# Side chains for a mixed surface on a CpXC domain

A binder that covers both nonpolar and polar groups has to do two jobs at once. It must fit closely enough to displace water from the hydrocarbon, and it must compensate the polar groups that lose their water along the way. The site considered here, on a CpXC domain-containing protein from Bacteroidia, posed this problem: its strands and loops presented leucine, valine and proline alongside amides and charges.

All structures and outcomes described here are predictions from a structural model, plausible but unverified by experiment.

Target sequence: MYSNFICPKCRNALNVDRHVVFIVEKAEGTRGLLLMSAELGDYSIRNNPQIEIEEGERLEFYCPLCQTRLNVHYHPNLVRVLMVDEQDVESQVLFSRIVGQKSTYLIRDGKVEPFGFESSAYLDALM

Starting binder sequence: NKRERKYKKSIKEINDLLAELKKRKKKSKKFKEMLRIMIHVLKIMKNNYKKYYKEAKDDESEDAIKEFEKVTKESLELRDVLRDDLDFFKKEDQ

Computed backbone of the complex, before any changes:
């Protein structure tokens, strides 16, 4: 079972099956689709091989539909989307825009639930 | 009118890309799943774009027209990204 993910601006669904779809942009301006897993804690990435992504690289993340930048103002390395469960309860999901960092945070009712081996990296910024 | 011509041109460009993606999807073993996802995203974008055109046509307010112009730009930006991916896949499948 995988979560439903929503753009925080246009509120369109970002899911295609078990994938969450983004447009990403490299520092030199190359853009393309990047697919992440809709399963929290699964850091599998699929992308067009034309976009050569390196571990440690910091990508810009955009909604593929409304082109809004998904980064948050309070931390330079975090990206935010919304997640809706089966009871229509909305949560924030934050994750690192640095390739290879395994840190994800689920925020609901002021509580932070971290995921991934590197989740301590940004926990202080969210508390 | 000018807005209608712009819309029809943009829709034609989007539909042309959809047709090319579907054709490549039938031929490509390597990129079939990515092409399926690209088609899905492009269809959602097209439906969204049609809604904004209809609203601008029916309302004609300055705000509705501004939103249609913004969504036109956003839709063609997505189309361009997917065009680049398709061109790459065609090259790699040769």
């Amino acid at each position: 079972m995988y979560s439903n993910f929503i753009c925080p601006k246009c509120r369109n669904a970002l899911n295609v099956d078990r994938h969450v779809v983004f447009i990403v942009e490299k520092a030199e301006g190359t853009r393309g689709l990047l697919l992440m897993s809709a399963e929290l804690g699964d850091y599998s990435i699929r992308n067009n091989p034309q976009i050569e992504i390196e571990e440690g690289e910091r990508l810009e993340f955009y909604c593929p539909l409304c082109q809004t930048r998904l980064n948050v103002h309070y931390h330079p390395n975090l990206v935010r989307v919304l997640m809706v469960d089966e009871q229509d309860v909305e949560s924030q999901v934050l994750f690192s825009r640095i390739v290879g960092q395994k840190s994800t945070y689920l925020i609901r009712d002021g509580k932070v639930e971290p995921f991934g081996f590197e989740s301590s990296a940004y926990l202080d910024a969210l508390m | 009118n000018k807005r209608e011509r712009k819309y029809k041109k943009s829709i034609k460009e989007i539909n042309d890309l959809l047709a090319e993606l579907k054709k490549r999807k039938k031929k490509s073993k390597k990129f079939k799943e990515m092409l399926r996802i690209m088609i899905h995203v492009l269809k959602i974008m097209k439906n969204n774009y049609k809604k904004y055109y209809k609203e601008a046509k029916d309302d004609e307010s300055e705000d509705a027209i501004k939103e249609f112009e913004k969504v036109t730009k956003e839709s063609l930006e997505l189309r361009d990204v997917l065009r680049d991916d398709l061109d790459f896949f065609k090259k790699e499948d040769q």

The 94-residue minibinder approached the site mainly with its second and third helices. Each mutant was made from the current lead, the best design up to that point, and was compared with it.

## I37N

Binder I37, in helix 2, rested against target V16, H19 and L35. The predicted effect of I37N on binding was a large loss. The mutant had no reliable placement on the target. An amide in this largely nonpolar patch probably gave up water without finding hydrogen-bond partners.

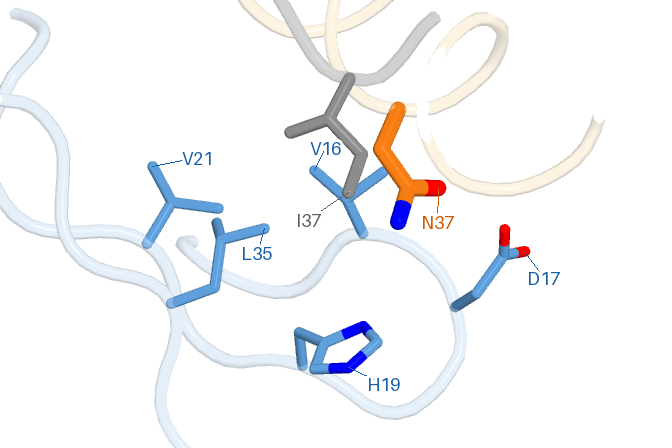
I37N near target V16, H19 and L35, with the old side chain in gray, the new one in orange and target residues in blue. Each close-up shows one of several predicted models, with close polar atoms joined by dashes; the description keeps to bonds found in a majority of the models.

## V41H

One turn along the helix, binder V41 lay against target V21. Carrying V41H, the binder fell far short of the current lead in predicted binding. Its position became uncertain, perhaps because imidazole was too large and too polar to replace valine against another valine.

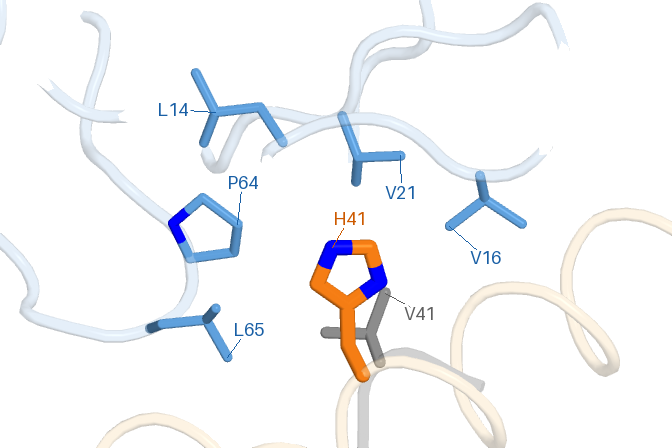
V41H with target L14, V16, V21 and L65.

## D85W

Binder D85, in helix 3, sat against target N48 and hydrogen-bonded to it. With D85W, the modelled association deteriorated sharply, and no trustworthy complex emerged. The indole removed a hydrogen-bond acceptor and added much bulk, either of which could have been responsible.

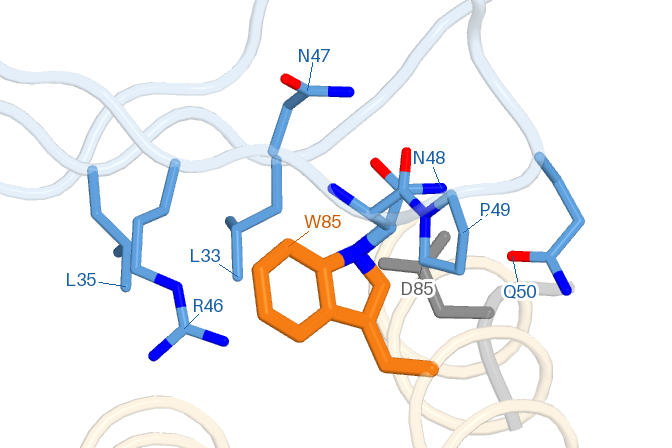
D85W with target L33, N47, N48 and P49.

## D85N

D85N exchanged the same partner of target N48 for an amide of similar size. The predicted hold on the target was looser. Binder N85 kept both the contact and the hydrogen bond, so the contacts did not explain the loss. A charged carboxylate may simply have been the stronger acceptor.

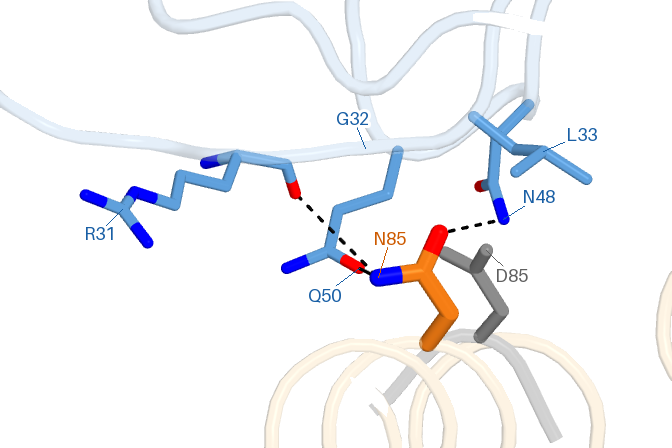
D85N with target L33, N48 and Q50.

## E74L

Binder E74, earlier in helix 3, leaned on target C66 and Q67. The modelled complex suggested that E74L weakened binding. Leucine kept Q67 but lost C66, while binder L78 settled against target I23. A bulky, branched side chain may have fitted poorly beside this loop.

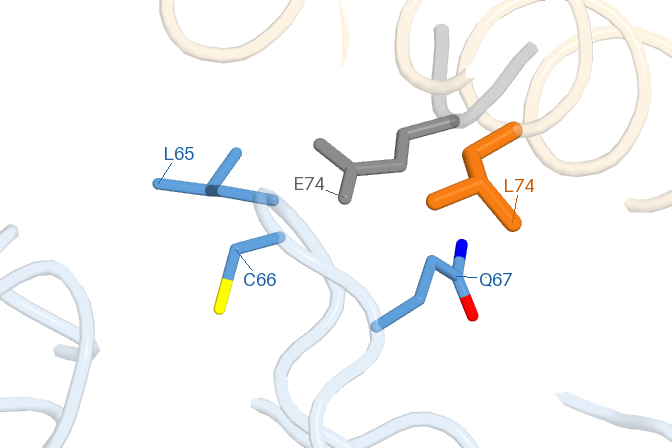
E74L with target L65, C66 and Q67.

## E33Q

Binder E33, in helix 2, only grazed target H19 and R46. The binding prediction for E33Q was a large loss, and the mutant could not be placed with confidence. Since glutamine nearly preserves the shape, the missing charge was the likely cause. Attraction to an arginine can act without close contact.

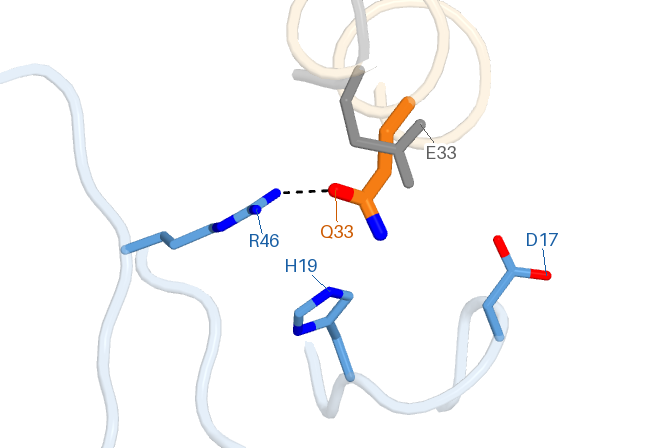
E33Q with target D17, H19 and R46.

## L78K

Binder L78, in helix 3, lightly brushed target I23, P64, L65 and Q67. The L78K mutant was predicted to bind far less well than the current lead. No dependable arrangement was found. These neighbours were mostly nonpolar and offered no counter-charge, which probably made an ammonium group costly to accommodate.

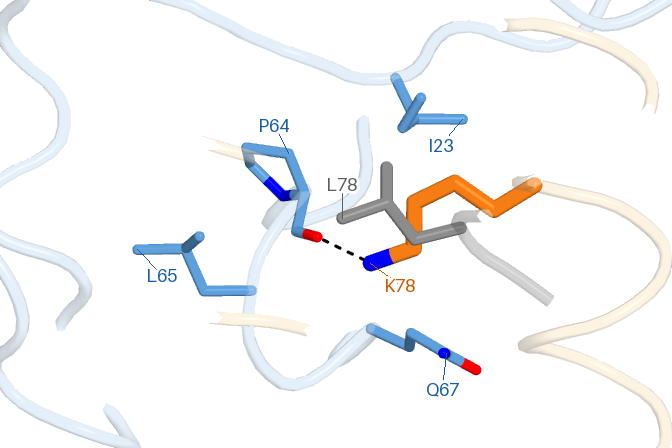
L78K with target I23, P64, L65 and Q67.

## I37L/L82R

Binder I37 met target V16, H19 and L35, and binder L82 lay against target L33. With I37L/L82R, the computed association worsened greatly and the binding mode became uncertain. Arginine against a leucine was the more obvious chemical mismatch, but the altered branching at position 37 could not be excluded.

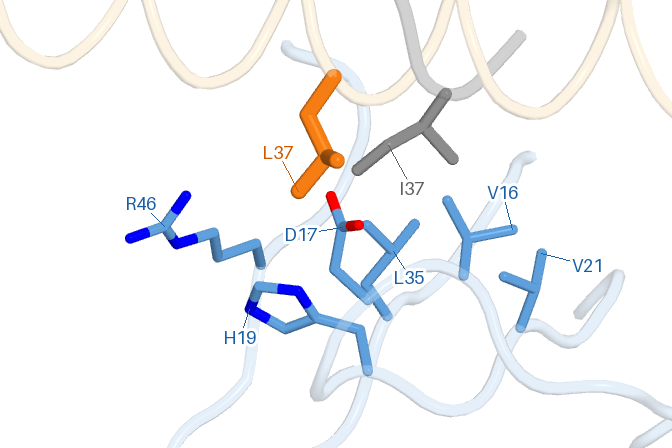
I37L with target V16, H19, V21 and L35.

## M38Y/L82F

Both positions faced target L33, binder M38 marginally and L82 closely. M38Y/L82F loosened the predicted grip. The roles reversed, with Y38 pressing on L33 and F82 hardly reaching it. Binder L78 gained target I23 and D85 hydrogen-bonded to target Q50, but binder I37 lost target H19 and E74 lost target C66. The rings together may have disturbed the seating of both helices.

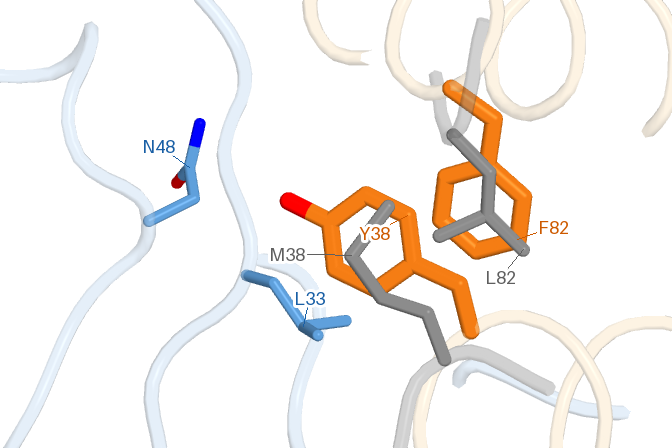
M38Y/L82F with target L33 and N48.

## E33R/R36D

Binder E33 lay near target H19 and R46, while binder R36 formed a salt bridge with target D17. The model suggested that E33R/R36D greatly weakened binding, and it gave no credible complex. Swapping the charges preserved their sum but would have set each near a like charge on the target. Their separate effects were unresolved.

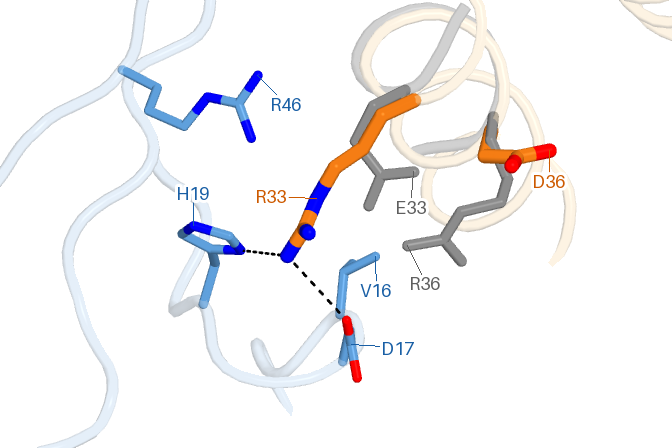
E33R/R36D with target D17, H19 and R46.

## M34F

Binder M34, in helix 2, rested on target L35. The predicted result of M34F was a gain in binding. Phenylalanine kept L35 and also reached target L33 and N47, while binder F88 added contact with target N48. A broad, rigid ring probably covered the leucines more fully than flexible methionine had. This mutant became the current lead.

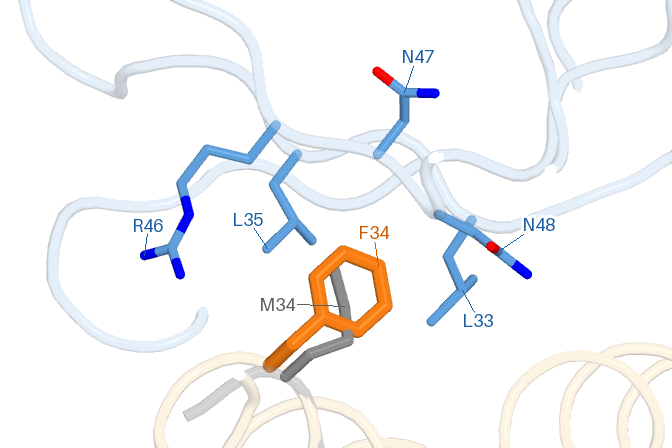
M34F with target L33, L35 and N47.

## E74A

In this lead, binder E74 touched target C66 and Q67 and shared a backbone hydrogen bond with Q67. The E74A mutant far outperformed the current lead in predicted binding. Alanine retained contact with both residues, though not the hydrogen bond, and binder V81 gained target I23. Because leucine had also removed the charge yet fared worse, small size was the likelier advantage, perhaps letting helix 3 sit closer. E74A was carried forward with M34F.

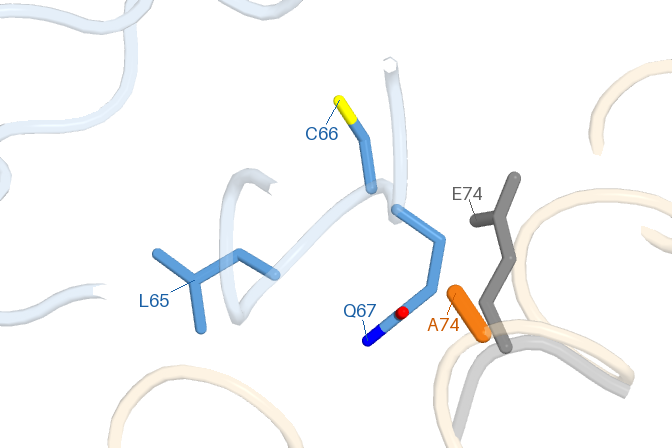
E74A with target L65, C66 and Q67.

## I37A

I37A shortened the binder side chain that covered target V16, H19 and L35. The modelled association held about level, and the current lead was retained. Alanine kept V16 and L35. Binder E33 took over H19 and formed a salt bridge with target R46, binder H40 hydrogen-bonded to the backbone of target N15, and binder A74 lost target Q67. The new contacts may have offset the missing bulk. Set beside I37N, this suggested that nonpolar character mattered more here than size.

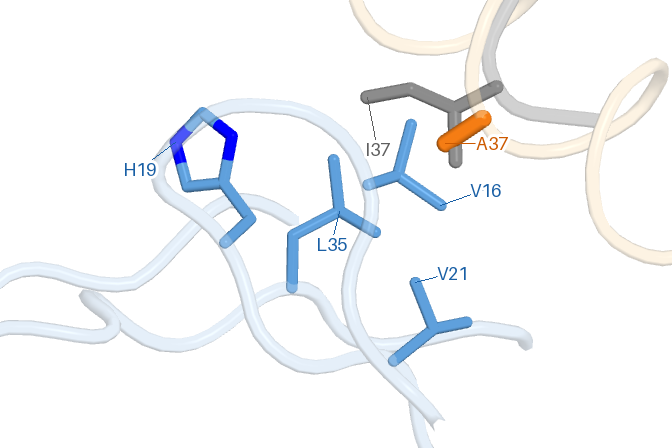
I37A with target V16, H19, V21 and L35.

## D85L

D85L put a hydrocarbon in place of the binder carboxylate hydrogen-bonded to target N48. The predicted hold was much looser. Leucine touched target L33 and N48 but could not make the bond. Binder E33 and F34 engaged target R46 and F89 met target P49, whereas binder F34 and V81 lost target L33 and F88 lost target N48. Asparagine had cost less than leucine or tryptophan, so both hydrogen bonding and charge appeared to count.

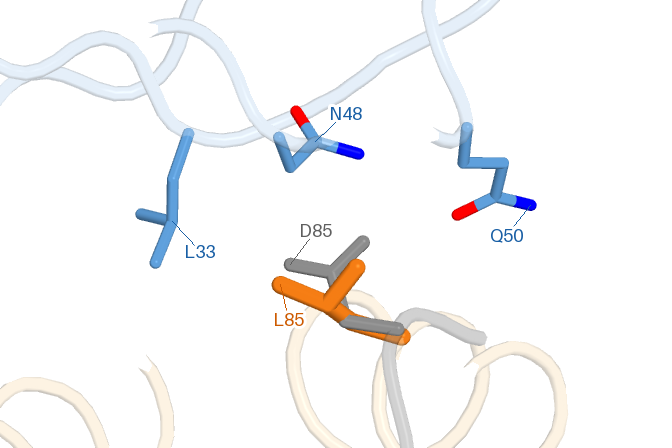
D85L with target L33, N48 and Q50.

## F31M/F34W

Binder F31, in a loop, skimmed target P49, and binder F34 covered target L33, L35 and N47. The modelled complex indicated that F31M/F34W substantially weakened binding.

M31 made no lasting contact, while W34 extended its reach to target R46, N48 and P49. Binder E33 paired with target R46, and L78 gained target I23 and P64. Further along helix 2, however, I37 lost target V16 and H19, and I44 lost target L65. The larger ring may have levered the helix away, although F31M could have contributed.

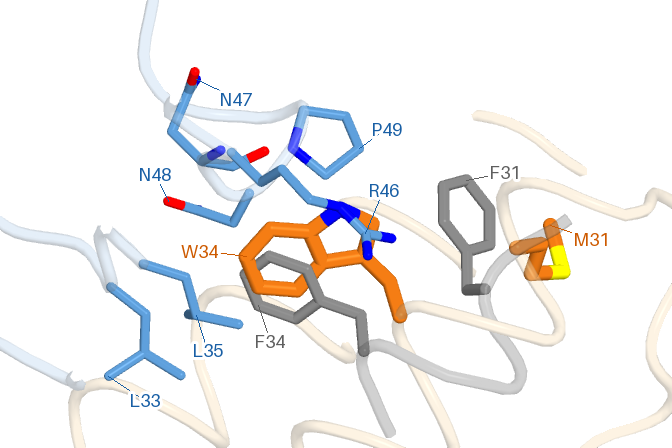
F31M/F34W with target L33, L35, N47 and P49.

## I44R/F88A

Binder I44, in helix 2, lay on target L65, and binder F88, in helix 3, lay across target N48, P49 and Q50. For I44R/F88A, the prediction was a gain in binding, and the pair joined the current lead.

Arginine gave up L65 and hydrogen-bonded to the backbone of target A13 and N15, while A88 kept only Q50. Binder E33 gained a hydrogen bond to target H19, F34 reached target R46, and A74 formed a backbone hydrogen bond with target Q67. Binder V81 lost target L33, and D85 sat less snugly against target N48. Arginine's long reach and multiple donors suit exposed backbone carbonyls, but neither mutation was tested alone, so the credit could not be divided.

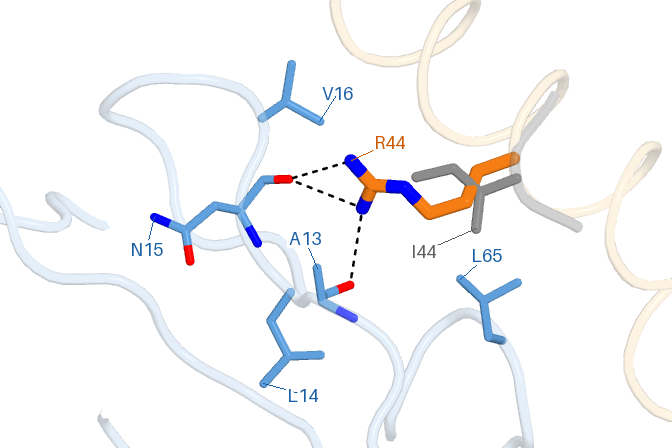
I44R with target A13, N15 and L65.

## K30L/V41N

Binder K30, in a loop, had no persistent target contact, and binder V41 still rested on target V21. With K30L/V41N, the binder was predicted to fall well behind the current lead.

The binder shifted on the target. N41 only brushed target N12, while binder L30, F31 and F34 gathered on target V16, with F31 also meeting target L35. Binder F31 lost target P49, F34 lost target L33, and E33 lost its hydrogen bond to target H19. As with V41H, a polar residue may have undone the contact with V21, though the new leucine could also have favored the shift.

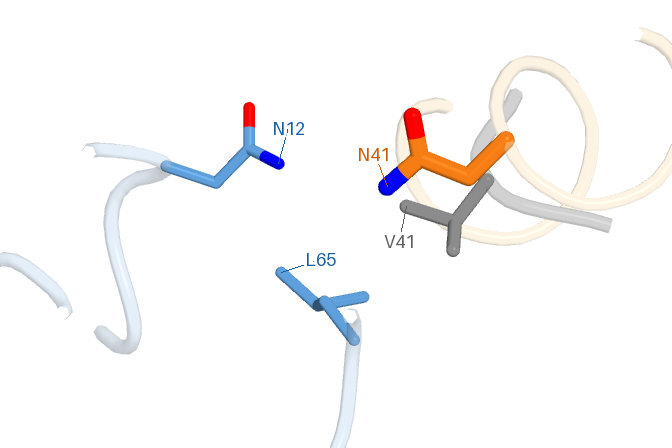
V41N near target N12 and L65, with the old binder laid onto the new pose.

## The resulting design

The best design carried M34F/I44R/E74A/F88A. It was predicted to bind far better than the starting binder, through a confidently modelled interface.

Final binder sequence: NKRERKYKKSIKEINDLLAELKKRKKKSKKFKEFLRIMIHVLKRMKNNYKKYYKEAKDDESEDAIKEFEKVTKASLELRDVLRDDLDAFKKEDQ

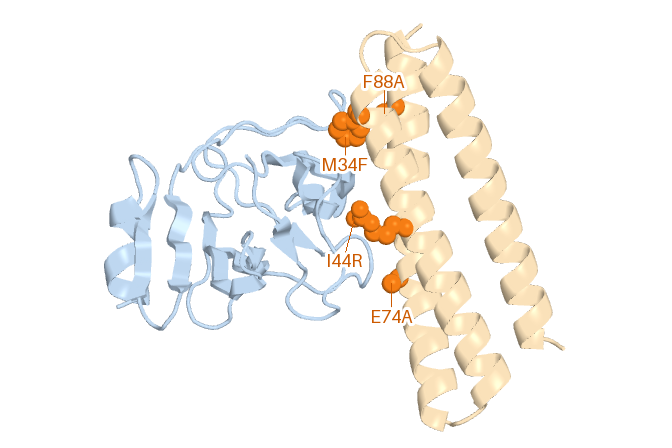
The whole final complex, with the target in pale blue, the binder in pale orange and the side chains that differ from the start as orange spheres.

## What the target asked of a binder

The predictions favored a nonpolar core across target V16, V21, I23, L33 and L35. On binder helix 2, this meant phenylalanine at 34, isoleucine or alanine at 37, and valine at 41. On helix 3, it meant leucines at 78 and 82, with V81 between them. Every mutant that placed a polar or charged residue at 37, 41, 78 or 82 fared far worse, although the evidence at 82 came from a double mutation.

Around that core, the predictions favored specific polar partners: binder E33 near target H19 and R46, binder R36 opposite target D17, and binder D85 beside target N48 and the backbone of L33. Even the corresponding amides were poor substitutes for the two acids. Binder R44, reaching the backbone of target A13 and N15, was favored in combination with A88.

Small size was favored at binder position 74, where alanine against target C66 and Q67 gave the largest predicted gain. The changes to avoid were polar groups in the core, neutralized or reversed charges at 33, 36 and 85, and excess bulk, as in E74L or the pairs F31M/F34W and M38Y/L82F. A wider reach for one side chain did not help predicted binding when its neighbours lost their places.